Researcher: How does the starting antibody Fv sit on its target, a DUF4367 domain-containing protein from Bacillales?

Target: MSDLNGNENDQLEIFFINKELPRNHYSILIQPIEYGLEFREEQIEQKNILEDGNESIYTTTVFLGFNLLVFEKDGWQYILSIDKRNSDIVTKEVLLQIANSIK

Starting design: VH: EVKLVESGGGLVKPGGSLKLSCAASGFTINDEVMSWVRQTPEKRLEWVVSIDDDGDSLYLDSVKGRFTVSRDNARNILYLQMTSLRSEDTAMYFCARVEYGFFPQHYYDDVWGAGTSVTVSS VL: DVLMTQTPLSLPVSLGDQASISCRSSQTNKNNPFFVNYDWFLQKPGQSPKLLIYKTKNRASGVPDRFSGSGSGTDFTLKISRVEAEDLGVYYCFQATSEHATFGGGTKLEIK

Modeller: All structures and effects on binding here are a prediction model's presumably reasonable guesses, not measurements. Numbering is sequential along each chain; binder residues carry VH or VL, and unprefixed ones are the target's.

VH Asp52, Asp54 and Asp56 form salt bridges with target Lys84, while VH Glu32 pairs with Arg85 and VL Glu99 with Arg40. In CDR-H3, VH Phe102 rests against Phe63 and VH Phe103 against Phe66. VL Phe35 covers target Leu29, Leu37, Phe63 and Ile79. This design is the first reference, the running best against which each mutant is compared.

Researcher: What does VH Leu58Tyr do?

Modeller: Predicted binding is essentially unchanged. This CDR-H2 position keeps its packing against Leu64 and adds a hydrogen bond to the Thr61 backbone, which may only repay the cost of displacing water. The reference stays.

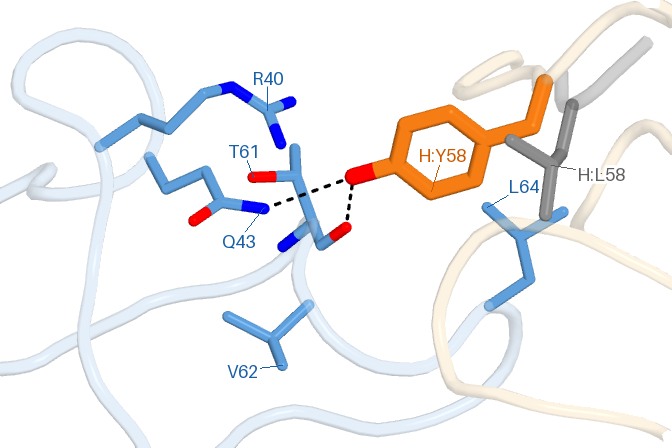
VH Leu58Tyr near target Thr61 and Leu64, with the old side chain gray, the new one orange and target residues blue. Dashes in these pictures mark polar contacts in a single prediction; some don't hold up in repeat predictions, and the text doesn't count them.

Researcher: And VL Ser98Arg, in CDR-L3?

Modeller: The predicted effect is neutral. Arginine lies against Val62 and Phe63 as serine does, and hydrogen-bonds to the Glu38 backbone. However, the pose shifts and VH Tyr100 leaves Leu64, possibly cancelling the gain.

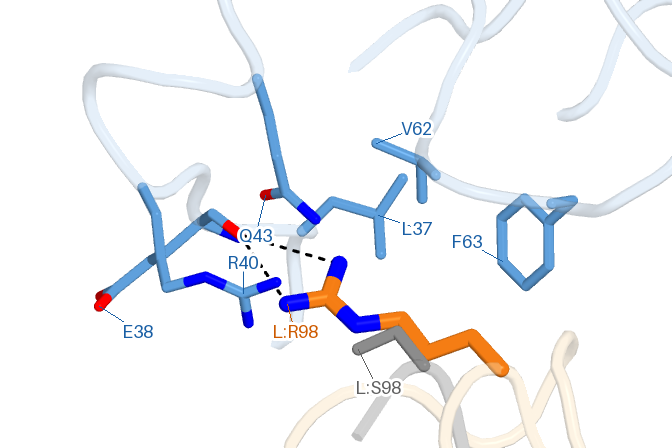
VL Ser98Arg beside target Glu38, Val62 and Phe63.

Researcher: What about VH Asp52Glu + VH Asp53Gly?

Modeller: The modelled interface deteriorates sharply. In the reference, VH Asp52 contacts Leu64, hydrogen-bonds to the Gly65 backbone and pairs with Lys84, whereas VH Asp53 only grazes the target. The mutant cannot be placed reliably, and this pair alone cannot tell us which edit is responsible.

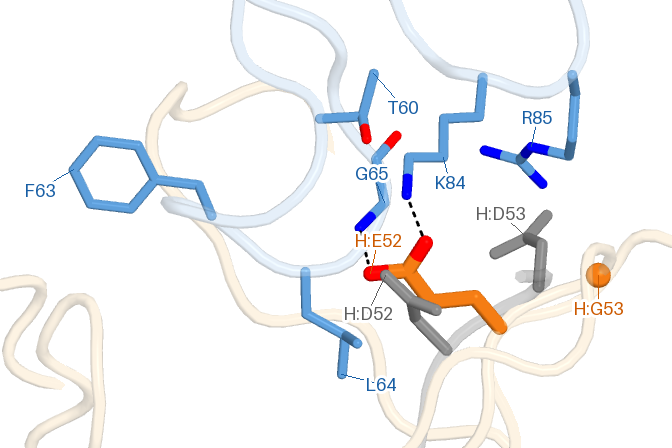
VH Asp52Glu + VH Asp53Gly with target Gly65, Lys84 and Arg85.

Researcher: How does VL Asn31Lys fare?

Modeller: Predicted binding is improved. The CDR-L1 asparagine hardly reaches Tyr35, but the longer, positive lysine lies against Glu38 and forms a salt bridge, a plausible source of the gain. VH Gln105 also picks up Phe15. This mutant becomes the reference.

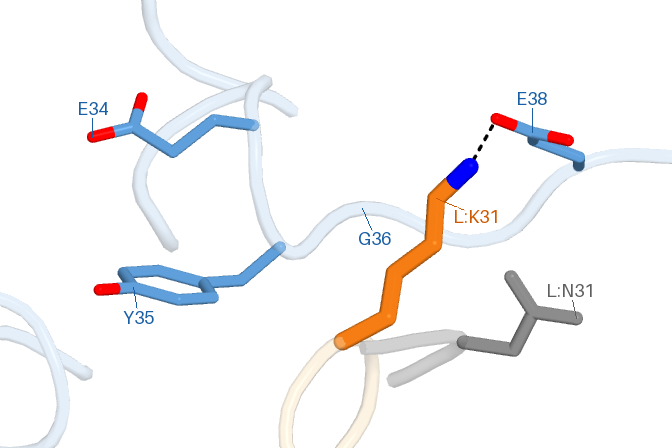
VL Asn31Lys near target Tyr35 and Glu38.

Researcher: What happens with VH Phe102Tyr?

Modeller: The modelled interaction gets weaker. The ring moves from Phe63 to Phe15 and His25, with a backbone hydrogen bond to Ser27. In the shifted pose, VH Phe103 loses Phe63 and Phe66. The added hydroxyl may suit that hydrophobic patch poorly.

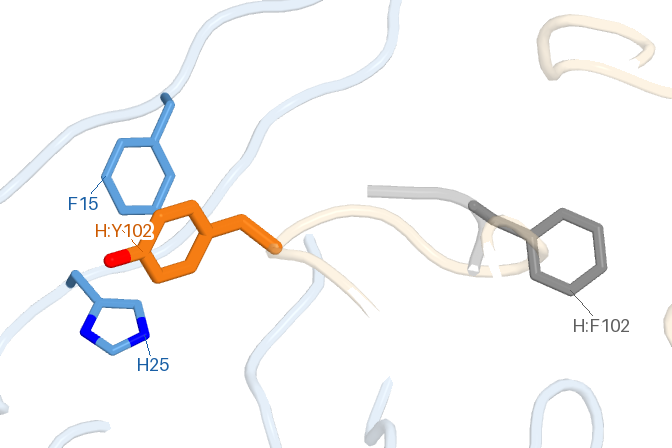
VH Phe102Tyr with target Phe15 and His25, the old binder laid onto the new pose.

Researcher: And VH Phe103Asp + VL Phe35Leu?

Modeller: The pair is computed to be unfavorable. VH residue 103 trades Phe63, Phe66, Leu68 and Ser81 for Ile17, while VL Leu35 holds no steady contact. The pose moves, and a new salt bridge from VL Lys55 to Glu13 apparently cannot replace two well-packed rings.

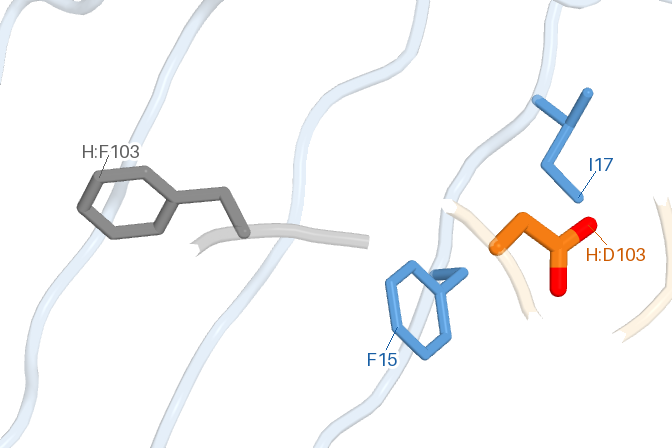
VH Phe103Asp with target Phe15 and Ile17, the old binder overlaid on the new pose.

Researcher: What does VL Asn32His give?

Modeller: Predicted binding is reduced. In the current reference the asparagine only brushes the target loop from Tyr35 to Leu37, and histidine settles against Leu37. These contacts do not explain the loss.

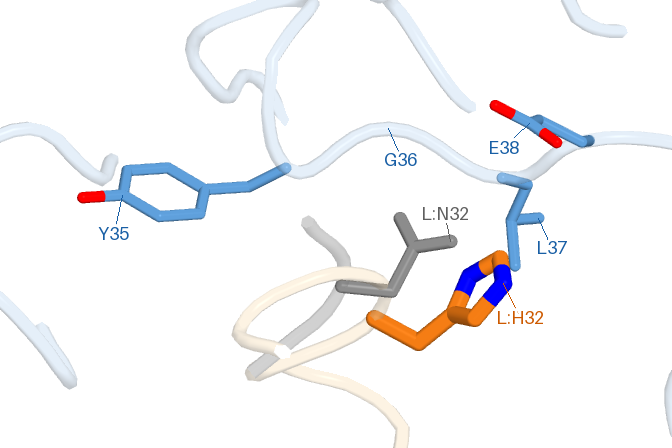
VL Asn32His beside target Tyr35, Gly36 and Leu37.

Researcher: And VH Asp52Glu alone?

Modeller: The predicted effect is strongly negative, again without a reliable pose, so this edit does harm even with VH Asp53 intact. Glutamate keeps the charge but adds a methylene, suggesting that reaching both the Gly65 backbone and Lys84 requires aspartate's length.

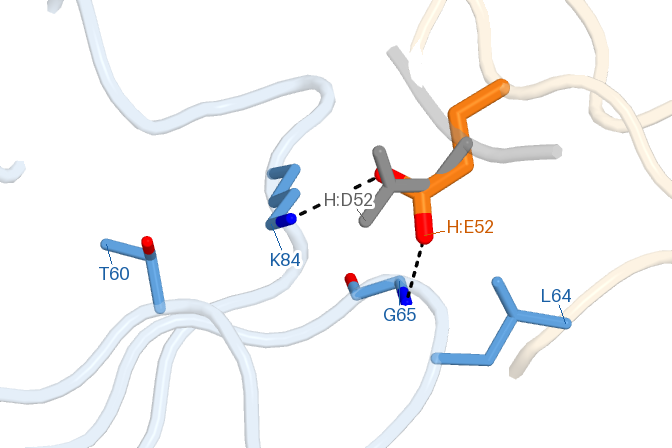
VH Asp52Glu with target Leu64, Gly65 and Lys84.

Researcher: How about VL Lys31Gln + VL Ser98Asp?

Modeller: The modelled interface deteriorates. Glutamine gives up the Glu38 salt bridge, while aspartate keeps serine's contacts with Val62 and Phe63 in a shifted pose. The lost charge pair is a likely contributor, though a carboxylate beside hydrophobic residues could also cost something.

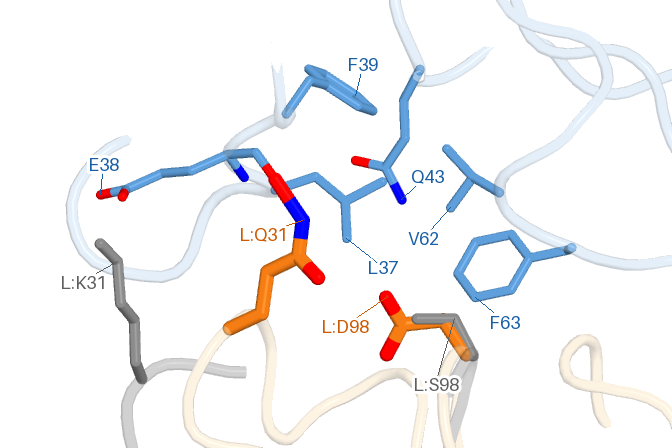
VL Lys31Gln + VL Ser98Asp with target Glu38, Val62 and Phe63, the old binder laid onto the new pose.

Researcher: What comes of VH Phe103Asn?

Modeller: The modelled interaction gets weaker. The ring's packing against Phe63, Phe66, Leu68 and Ser81 gives way to a faint touch on His25, and VL Ser98 loses Val62. A small polar side chain seems unable to cover this largely hydrophobic surface.

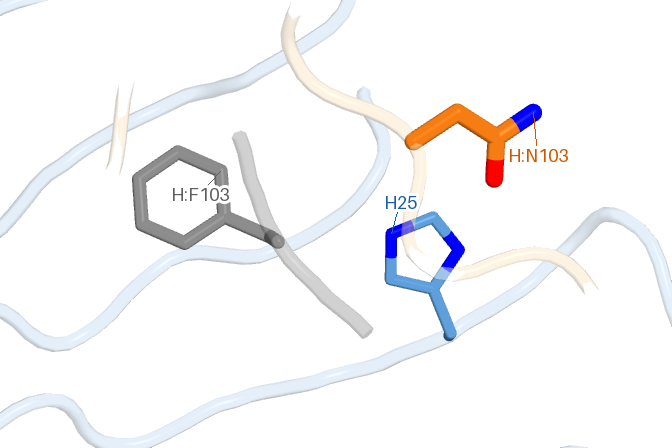
VH Phe103Asn near target His25, the old binder superimposed on the new pose.

Researcher: And VH Asp31Gln + VH His106Val?

Modeller: Predicted binding stays about the same. VH residue 31, in CDR-H1, only skims Arg85 either way. Valine drops the histidine's contact with Phe66, the pose shifts, and VL Phe35 gains target Gln31. The histidine contact appears replaceable, but neither edit is kept.

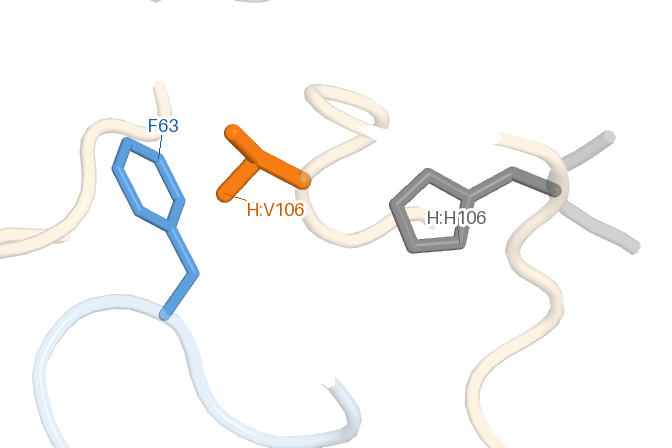
VH His106Val with target Phe63, the old binder overlaid on the new pose.

Researcher: What does VH Ser50Ala do?

Modeller: It is computed to be unfavorable. Both residues scarcely meet Leu64, yet the pose changes: VH Phe102 and VH Phe103 lose Phe63, and the latter also loses Phe66. VH Tyr100 gains contacts with Phe66 and Arg85. The serine may support the loop arrangement indirectly.

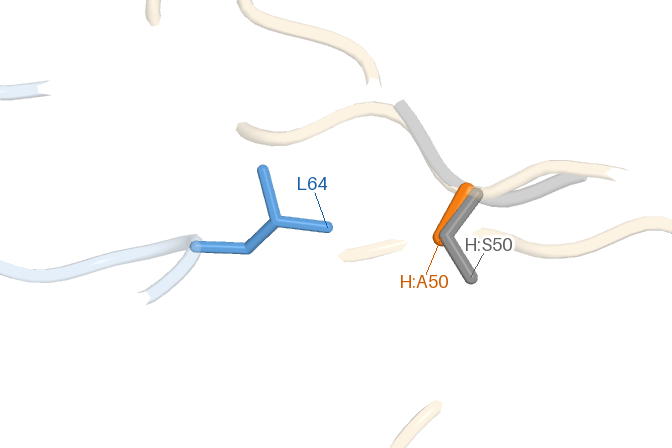
VH Ser50Ala near target Leu64.

Researcher: What about VH Phe103His + VL Phe34Ser?

Modeller: The predicted effect is negative. Histidine retains Phe66 but loses Phe63, Leu68 and Ser81. Serine replaces ring packing against Glu8 and Gln11 with a hydrogen bond to Gln11. Either edit could contribute, though the result fits the other polar replacements of VH Phe103.

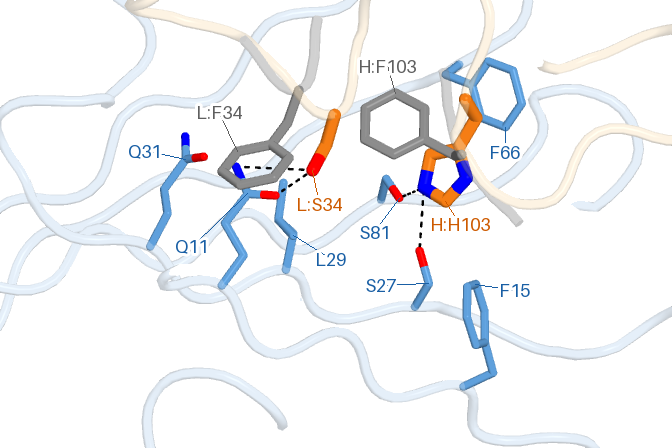
VH Phe103His + VL Phe34Ser with target Gln11, Phe66 and Ser81.

Researcher: And VH Asp54Gln?

Modeller: Predicted binding is reduced. Glutamine still lies against Lys84 but cannot form the salt bridge, and VH Asp53 moves from Lys84 to Arg85. The negative charge probably matters here beyond simple contact.

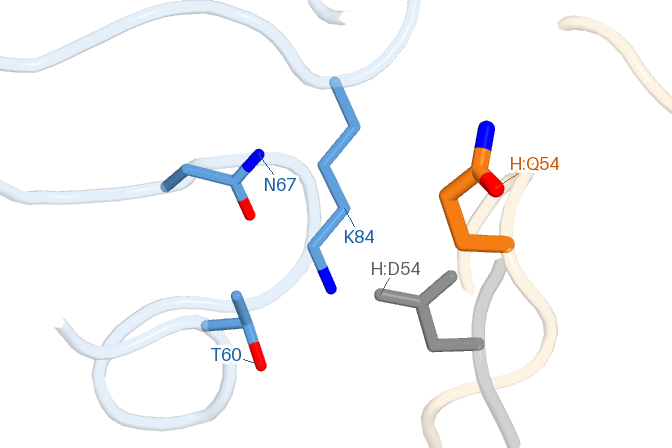
VH Asp54Gln with target Thr60, Asn67 and Lys84.

Researcher: How does VH Asp56Asn + VH Pro104Leu fare?

Modeller: The modelled interface improves. Asparagine exchanges the Lys84 salt bridge for a hydrogen bond to the Thr60 backbone. Where proline touches Glu13 and Ser27, leucine packs against Glu13 and adds a backbone hydrogen bond to it, perhaps using the amide hydrogen that proline lacks. VH Tyr108 also gains Arg85. Neither edit can be credited alone, and both enter the reference.

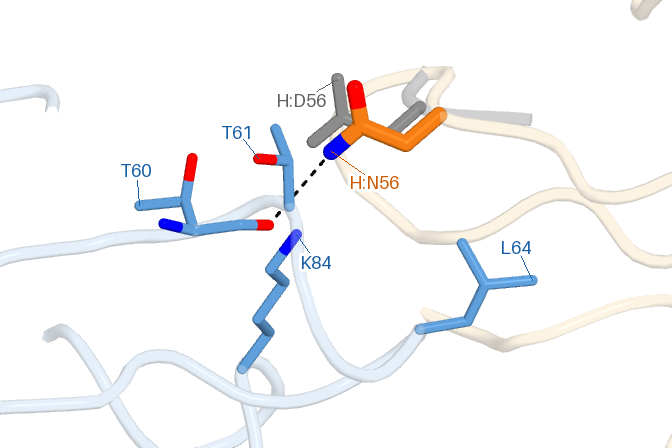
VH Asp56Asn near target Thr60 and Lys84.

Researcher: What happens with VL Phe34Tyr?

Modeller: The modelled interaction gets stronger. The ring keeps Tyr35 and lets go of Gln11, while VH Phe102 moves from Phe63 to Leu29. A hydroxyl may suit these fairly polar surroundings, but no new hydrogen bond to the target explains the gain. This mutant becomes the reference.

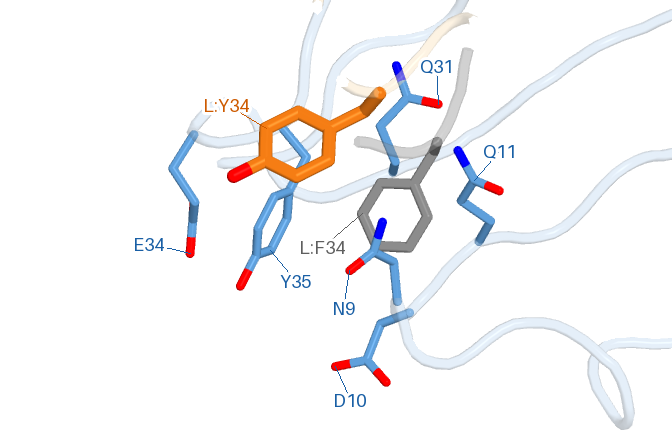
VL Phe34Tyr with target Gln11, Glu34 and Tyr35.

Researcher: And VH Asp52Ser + VL Glu99Gln?

Modeller: Predicted binding is greatly reduced, and no dependable pose emerges. The edits remove the charges that pair with Lys84 and Arg40. That fits the sensitivity of VH Asp52, although the VL edit's share is unknown.

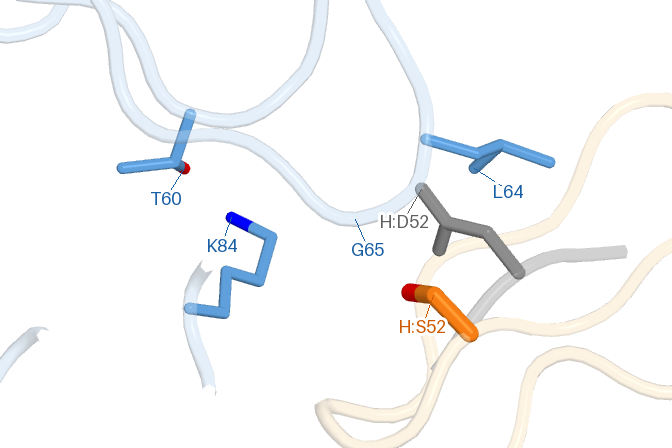
VH Asp52Ser with target Leu64, Gly65 and Lys84.

Researcher: What does VL Thr97Val do?

Modeller: The modelled interface deteriorates. The CDR-L3 threonine just grazes Phe63, and valine makes no lasting contact. As the pose shifts, VH Phe103 loses Ile79 and VL Phe35 loses Gly36. Since the side chains are similar in size, the hydroxyl may help shape the loop.

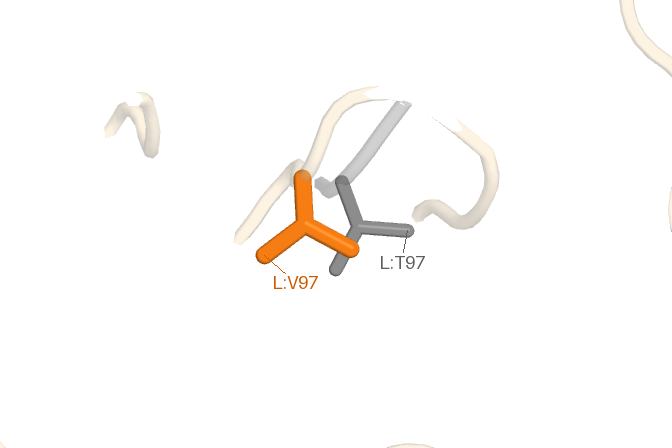
VL Thr97Val, with no target residue close enough to be drawn.

Researcher: Which design is best overall?

Modeller: The one carrying VL Asn31Lys + VH Asp56Asn + VH Pro104Leu + VL Phe34Tyr. Its predicted binding is greatly improved over the start, and its interface is modelled with confidence.

Final design: VH: EVKLVESGGGLVKPGGSLKLSCAASGFTINDEVMSWVRQTPEKRLEWVVSIDDDGNSLYLDSVKGRFTVSRDNARNILYLQMTSLRSEDTAMYFCARVEYGFFLQHYYDDVWGAGTSVTVSS VL: DVLMTQTPLSLPVSLGDQASISCRSSQTNKKNPYFVNYDWFLQKPGQSPKLLIYKTKNRASGVPDRFSGSGSGTDFTLKISRVEAEDLGVYYCFQATSEHATFGGGTKLEIK

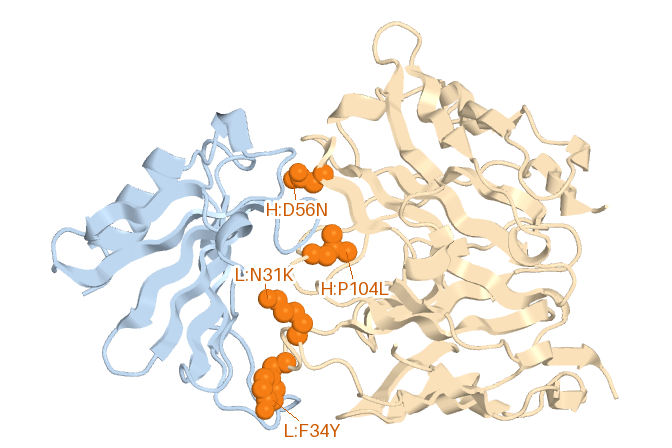
The whole final complex, with the target pale blue, the binder pale orange and side chains that differ from the start as orange spheres.

Researcher: What does this target want from a binder?

Modeller: The predictions favor acidic residues facing target Lys84 and Arg85. Aspartate at VH 52 stands out, since even glutamate fares badly, and VH Asp54 appears to need its charge, whereas VH 56 can be a neutral hydrogen-bonding residue, at least alongside VH Leu104. VH Glu32 and VH Glu99 pair with Arg85, and VL Glu99 with Arg40, though none of these is tested alone.

They also favor phenylalanines over the hydrophobic surface: VH Phe103 on Phe63, Phe66, Leu68 and Ile79, VL Phe35 on Leu29, Leu37, Phe63 and Ile79, and VH Phe102 on Leu29. Around these, VH Leu104 ends up against Phe66, VL Tyr34 rests on Tyr35, and lysine is preferred at VL 31. That lysine finishes near the like-charged Arg40 without its Glu38 salt bridge, so its role is uncertain.

The predictions argue against polar replacements for VH Phe103, tyrosine at VH 102, histidine at VL 32, and removing the hydroxyls of VH Ser50 or VL Thr97, which seem to matter despite hardly meeting the target.